Interviewer: The target is a bacterial zinc finger DksA/TraR C4-type domain-containing protein: MSATEPTPTRLPSPAFRLLLDEAAATRQDQLASLSVAPGDEVAAAQRAALLQTLADIAAARRRLDGHGFGTCLRCRRPIAPERLEFRPWSATCVGCAGR

The starting design is an 81-residue minibinder: SGAIRKELDRIFPMLAGLDPEEAAKLRKALQKLGKDIEEDPEETRRELVEAEDEYDPASPNGAFVAAIRRQLRKELEKLLA

The two are predicted to dock like this:
């Protein structure tokens, strides 16, 4: 069970912690094997995208350890459970994600 | 055509690190683009130029998609020269 207060979602915190840890590990491995040659815009953009997703995962981990996980940061409504299962670092609901 | 295939083969594994929804959309778009290049490379080149503003280049995911599009356009322009 979670070492912190339960999240506002209906899913258990240890399951989401595992999903977030696995997502981070996968992307850390991709970063470790990525070589960005001078002038390779695609590889450079891939690196930037991986770093951003890792930052989002870290922020989601902090919410899971504290509070606010599973609640849209924009509108404060619950994020759909299936969205969190597919993309556990989601900070916004589908309606707010487009900006 | 061989250079474009090599670029697509290099790019497809890179998609695994994107957000899952974006990765699925881009995979389908790149598969379609590969077919379109084979069928009508000159029209596809024009479509790539006209669609440059479809993605937000300020976001890392949008910048990644834009970079992919630019790289494939460069290869297609070499093919058509």
């Amino acid at each position: 069970m979670s070492a912190t207060e339960p999240t506002p979602t209906r899913l258990p915190s240890p399951a989401f912690r595992l999903l977030l840890d696995e997502a981070a590990a996968t992307r850390q491995d991709q970063l470790a094997s990525l070589s960005v040659a001078p002038g390779d815009e695609v590889a450079a953009a891939q690196r930037a995208a991986l770093l951003q997703t890792l930052a989002d995962i870290a922020a989601a981990r902090r919410r899971l350890d504290g509070h606010g996980f599973g609640t849209c940061l924009r509108c404060r409504r619950p994020i759909a459970p299936e969205r969190l299962e597919f993309r556990p670092w989601s900070a916004t609901c589908v309606g707010c994600a487009g900006r | 055509s061989g250079a474009i295939r090599k670029e697509l083969d290099r790019i497809f594994p890179m998609l695994a690190g994107l957000d899952p929804e974006e990765a699925a959309k881009l995979r389908k778009a790149l598969q379609k683009l590969g077919k379109d290049i084979e069928e009508d490379p000159e029209e596809t080149r024009r479509e790539l130029v006209e669609a440059e503003d479809e993605y937000d280049p300020a976001s890392p995911n949008g910048a990644f998609v834009a970079a992919i599009r630019r790289q494939l356009r460069k290869e297609l322009e070499k093919l058509l020269a």

How does it sit?

Designer: Its fourth helix lies along the target's helical stretch from Glu41 to Gln52. Its first helix, the following loop and the start of its second helix reach target Asp40, Val42, Gln46, Arg27, Phe86 and Arg87. All structures and binding changes here are computed, not measured.

Interviewer: Does E21V with F64Y make it a weaker binder?

Designer: Yes, far weaker in prediction. Binder Glu21 originally rests against target Phe86, and binder Phe64 against target Ala45 and Gln46. The variant has no reliable pose, so its contacts are unknown.

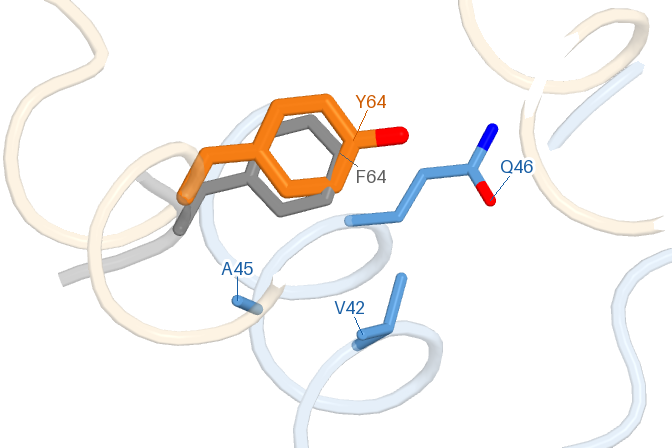
F64Y is shown with the old side chain gray, the new one orange, and target Val42, Ala45 and Gln46 blue. The close-ups each come from a single predicted structure, whose polar contacts are dashed; some don't hold up in repeat predictions, and the text doesn't count them.

Interviewer: Say what E21Y with F64W does to the interaction.

Designer: It greatly loosens the predicted interaction. The same two positions take larger rings, and no dependable placement emerges. Crowding is possible at either site.

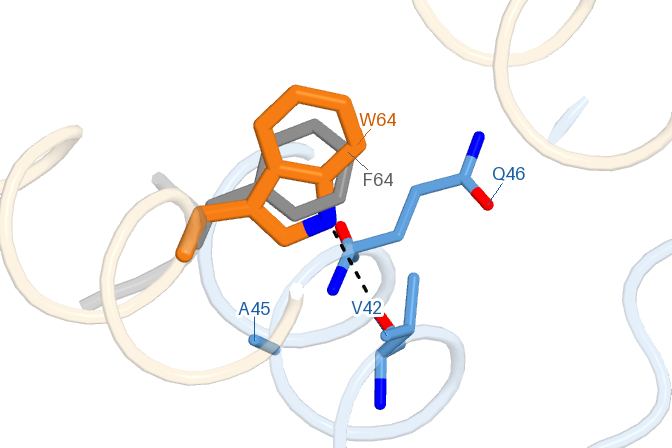
F64W is shown with target Val42, Ala45 and Gln46.

Interviewer: How's binding affected by M14R with P20L?

Designer: Very negatively, as modelled, with no clear pose. Binder Met14 normally nestles against target Val42 and Gln46, and binder Pro20 against target Phe86. A charge beside that valine may be costly.

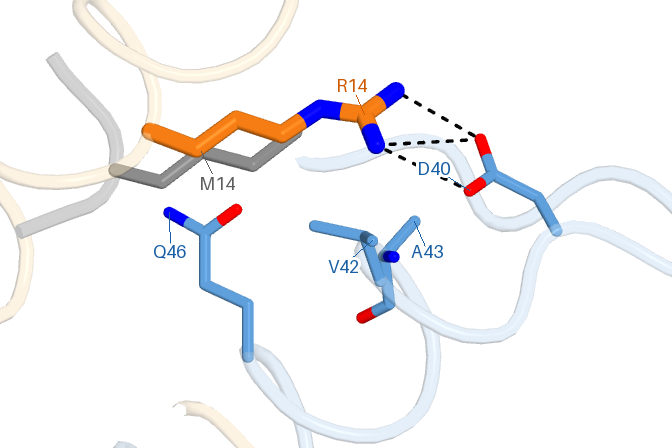
M14R is shown with target Asp40, Val42, Ala43 and Gln46.

Interviewer: Is D53K with V65I predicted to strengthen or weaken binding?

Designer: To strengthen it, making this the running best. Neither position, in the third and fourth helices respectively, consistently touches the target before or after, and binder Ala67 loses contact with target Glu41. The contacts don't explain the gain.

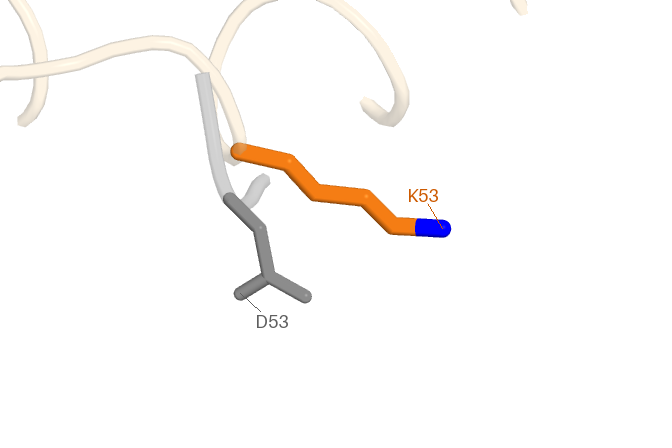
D53K is shown with no target residue close enough to draw.

Interviewer: Would ordering D19L with K74A give me a better binder than I have now?

Designer: No, a much worse one is expected. Two salt bridges disappear: binder Asp19 to target Arg87, and binder Lys74 to target Glu41. Neutral replacements cannot pair those charges, and a new bridge from binder Glu22 to Arg87 apparently doesn't compensate.

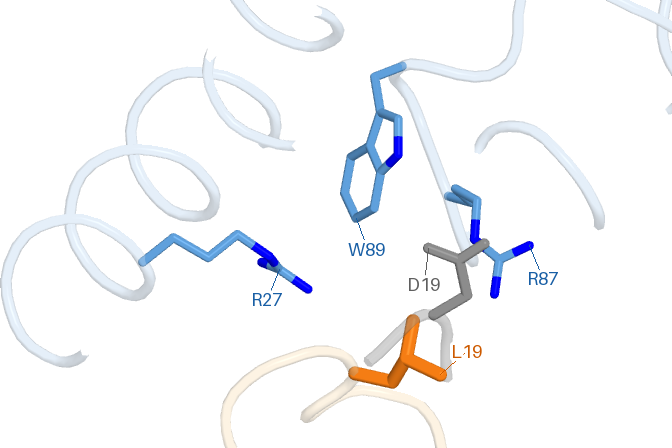
D19L is shown with target Arg27, Arg87 and Trp89.

Interviewer: Give a verdict on M14Q with G17K: tighter, looser, or same binding?

Designer: Much looser in prediction, with no trustworthy pose. Glutamine puts a polar group where methionine meets target Val42. Lysine adds bulk where binder Gly17 approaches target Arg27 for a backbone hydrogen bond. Either could be responsible.

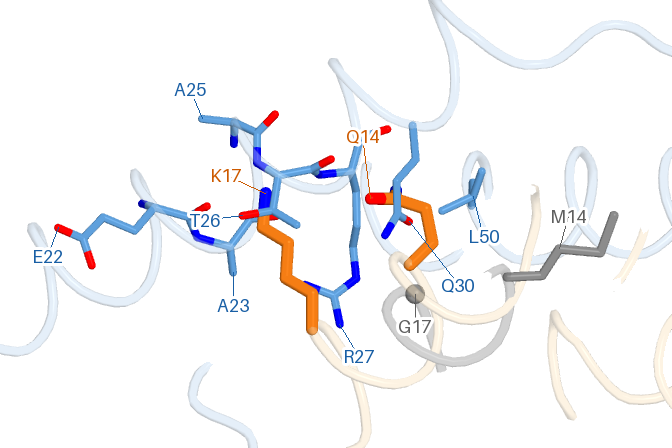
M14Q and G17K are overlaid on the earlier pose, with target residues including Arg27, Gln30 and Leu50.

Interviewer: Does I68L with K74H make this a weaker binder?

Designer: Yes, much weaker, as computed. Binder residue 68 only grazes target Val42 either way, while binder His74 drops the salt bridge to target Glu41. That loss may outweigh new contacts elsewhere, including one with target Trp89.

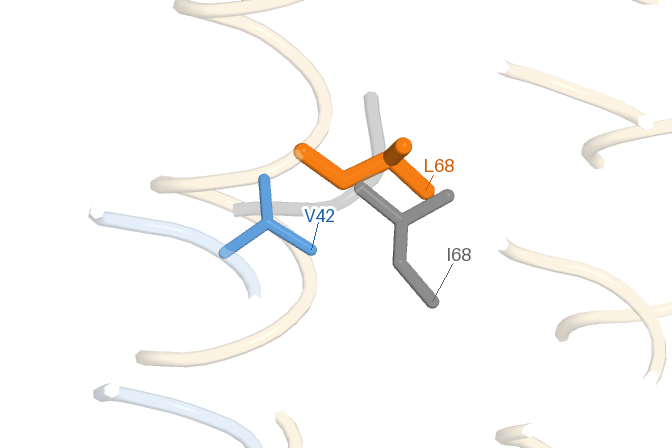
I68L is shown with target Val42.

Interviewer: Say what L26A with A58G does to the interaction.

Designer: It tightens the modelled interaction, and both changes carry forward. Neither the second-helix position nor the loop position holds a target contact before or after, but binder Ala67 regains target Glu41. The smaller residues may let the binder settle differently.

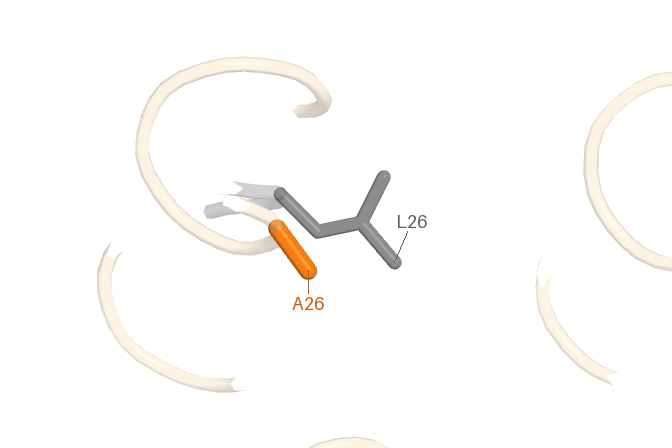
L26A is shown with no target residue within drawing range.

Interviewer: How's binding affected by P60D with R70H?

Designer: Negatively, by a large predicted margin. Binder Pro60 sits against target Ala49 and Gln52, contacts that aspartate gives up. Further along the fourth helix, histidine reduces the salt bridge with target Glu41 to a hydrogen bond. Both losses plausibly matter.

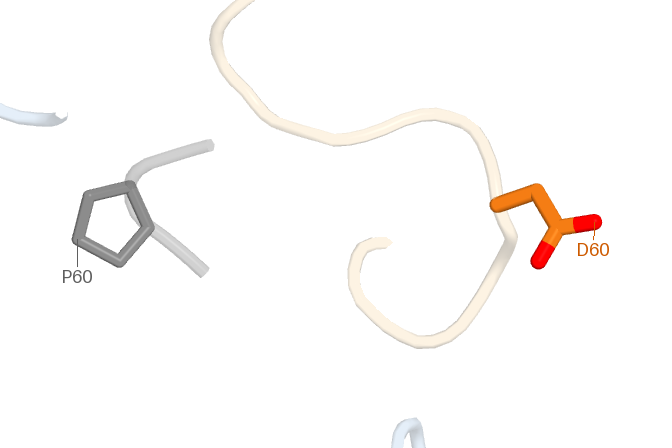
P60D is shown with the old binder overlaid on the new pose and no target residue near enough to draw.

Interviewer: Is I11L with A67M predicted to strengthen or weaken binding?

Designer: To weaken it sharply, leaving the pose uncertain. Beforehand, binder Ile11 just brushes target Val42, while binder Ala67 fits against target Glu41 and Val42. Methionine may be too long for that space.

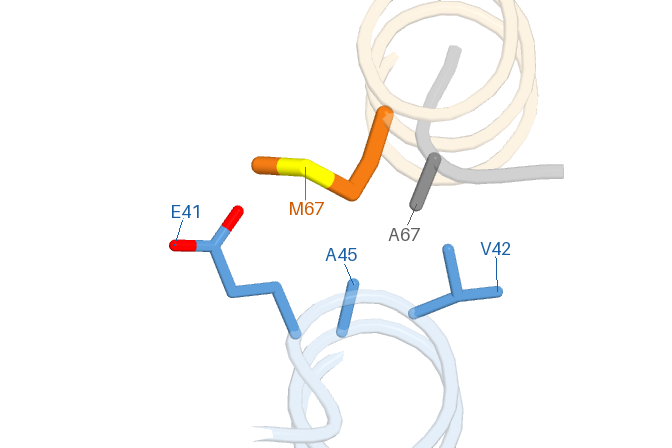
A67M is shown with target Glu41, Val42 and Ala45.

Interviewer: Would ordering M14E with L18D give me a better binder?

Designer: No, a far worse one is predicted, without a reliable placement. Acids replace the methionine beside target Val42 and the leucine that makes a backbone hydrogen bond with target Arg27. Burying those charges would probably be expensive.

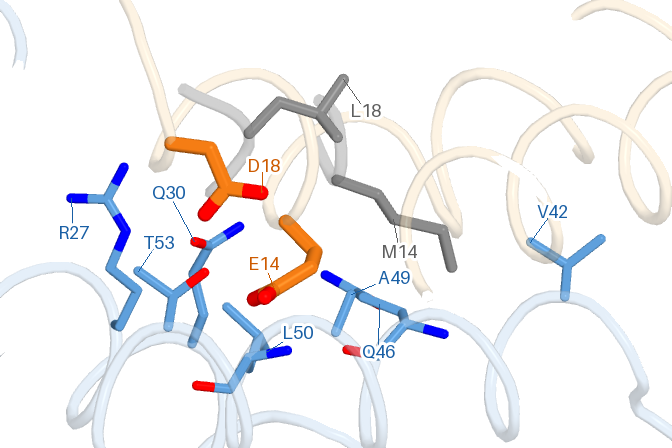
M14E and L18D are overlaid on the earlier pose, with target residues including Arg27, Val42 and Gln46.

Interviewer: Your verdict on I11W with N61H: tighter, looser, or the same?

Designer: Looser, as modelled. Glancing contacts become fuller: binder Trp11 meets target Val42, and binder His61 meets target Ala49 and hydrogen-bonds to target Thr53. However, binder Gln71 and Lys74 lose their contacts, and binder Asp19 nears the like-charged target Asp56, which may cancel the benefit.

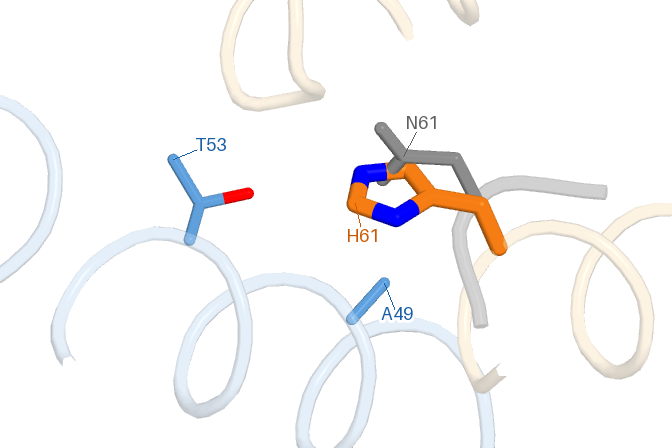
N61H is shown with target Ala49 and Thr53.

Interviewer: Does P60D with F64I make this a weaker binder?

Designer: Yes, far weaker in prediction. Binder Ile64 keeps the ring's contacts with target Ala45 and Gln46, but binder Asp60 again lets go of the target. That casts suspicion on P60D without isolating it.

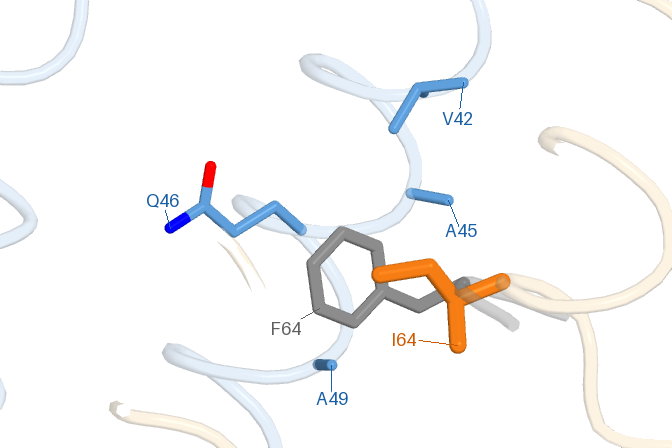
F64I is shown with target Val42, Ala45, Gln46 and Ala49.

Interviewer: Say what G17Y with N61S does to the interaction.

Designer: It loosens the computed interaction greatly. Binder Tyr17 lies against target Gln30 and Gln46, but the backbone hydrogen bonds from binder positions 17 and 18 to target Arg27 vanish. Perhaps the ring displaces the loop. Binder Ser61 also loses asparagine's light contacts.

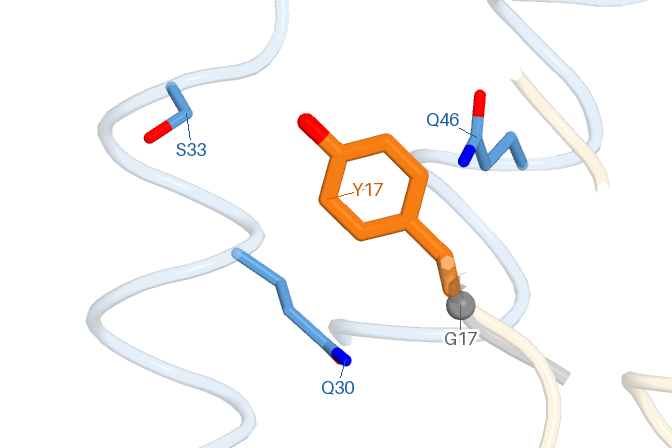
G17Y is shown with target Gln30, Ser33 and Gln46, the old binder overlaid on the new pose.

Interviewer: How's binding affected by E21I with K25E?

Designer: Positively, in prediction, so this becomes the running best. Binder Glu21 has no stable contact by this stage, whereas isoleucine rests on target Phe86, a natural hydrophobic partner. Binder residue 25 stays off the interface, though it could contribute indirectly.

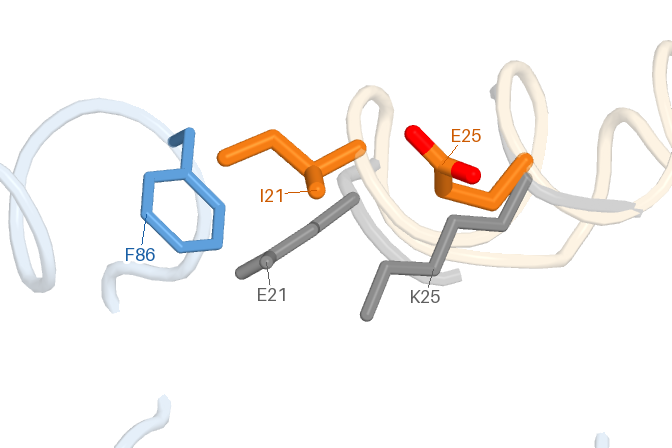
E21I and K25E are shown with target Phe86.

Interviewer: Is L18M with A63L predicted to strengthen or weaken binding?

Designer: To weaken it greatly. Binder Met18 only skims target Arg27, losing the backbone hydrogen bond, which suggests a shifted loop. Binder Leu63 touches target Ala45 as faintly as alanine does.

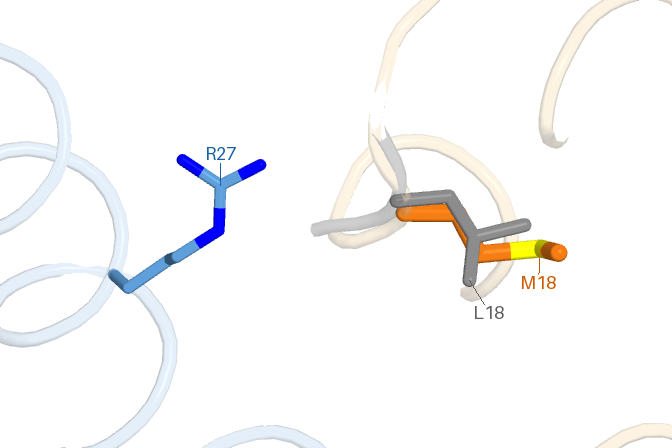
L18M is shown with target Arg27.

Interviewer: Would ordering D19E with I21W give me a better binder?

Designer: No, a much worse one is expected. Binder Glu19 keeps the salt bridge with target Arg87, but binder positions 19, 20 and 21 all lose target Phe86, and binder Leu18 loses its bond to target Arg27. Size seems to matter here alongside charge.

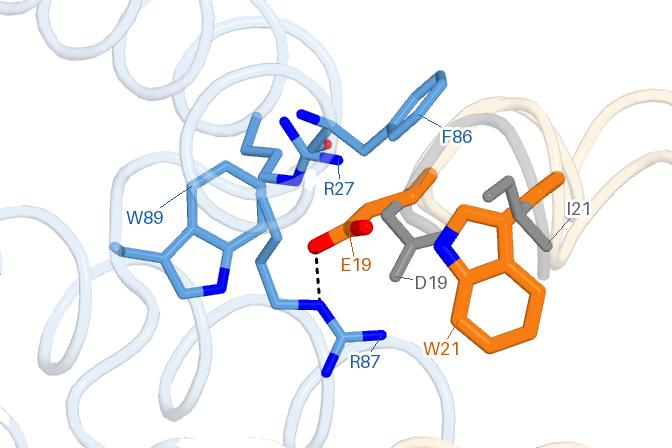
D19E and I21W are shown with target Arg27, Phe86, Arg87 and Trp89.

Interviewer: Give a verdict on L18E with R70N: tighter, looser, or the same?

Designer: Far looser, as predicted, with no settled pose. The loop leucine beside target Arg27 becomes charged, and asparagine cannot reproduce arginine's salt bridge to target Glu41. Either could undermine binding.

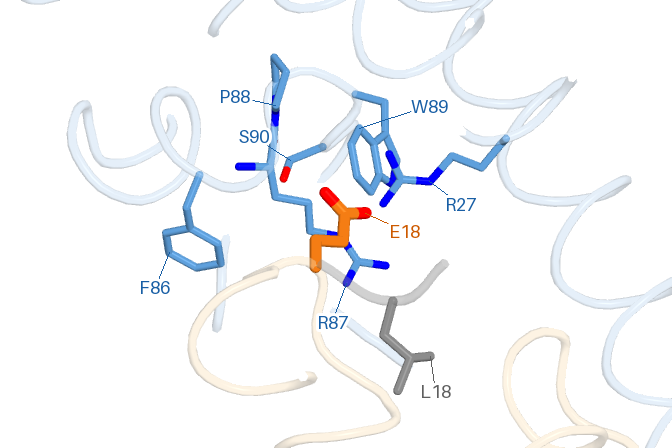
L18E is overlaid on the earlier pose, with target residues including Arg27, Phe86, Arg87 and Trp89.

Interviewer: Does I21E with A26L make this a weaker binder?

Designer: Yes, much weaker in prediction. Both changes restore starting residues: binder Glu21 scarcely reaches target Phe86, while binder residue 26 remains off the interface. This fits a useful role for isoleucine, though the returning leucine may also cost something.

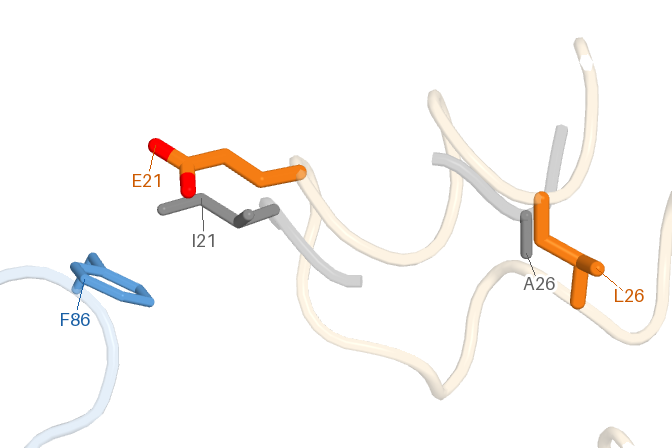
I21E and A26L are shown with target Phe86.

Interviewer: Which design is best overall?

Designer: The one carrying E21I, K25E, L26A, D53K, A58G and V65I. It is predicted to bind far better than the start, with a confidently modelled interface, although only Ile21 among the new residues steadily touches the target.

Its sequence is: SGAIRKELDRIFPMLAGLDPIEAAEARKALQKLGKDIEEDPEETRRELVEAEKEYDPGSPNGAFIAAIRRQLRKELEKLLA

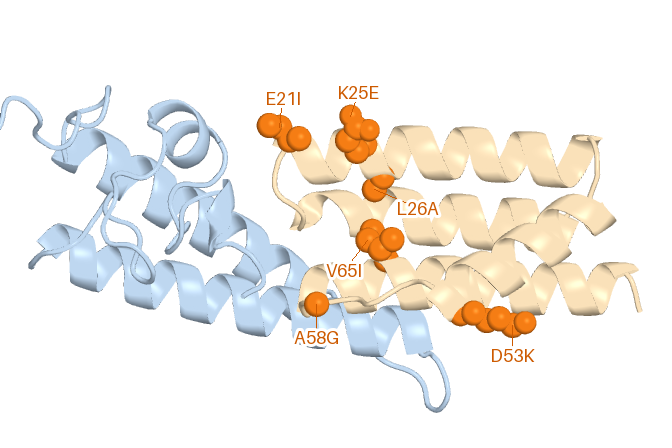
The final complex is shown with the target pale blue, the binder pale orange, and side chains that differ from the start as orange spheres.

Interviewer: What does this target want from a binder?

Designer: The changes come in pairs, so individual preferences are inferences. The predictions favor a nonpolar face of binder Met14, Pro60, Phe64, Ala67 and Ile68, joined by Gln71, against the target helix bearing Val42, Ala45 and Ala49. Complementary charges flank it: binder Arg10 for target Asp40, and binder Arg70 and Lys74 for target Glu41.

Around the loop, they favor binder Gly17 and Leu18 for backbone hydrogen bonds with target Arg27, the short acid of binder Asp19 for target Arg87, and compact hydrophobic binder residues, Pro20 and Ile21, for target Phe86.

They disfavor variants that make binder position 14 polar, put acids at 18 or 60, add bulk at 17, 64 or 67, place aromatic rings at 21, or give up the salt bridges. Positions away from the interface also deserve attention, since changes there can improve predicted binding too.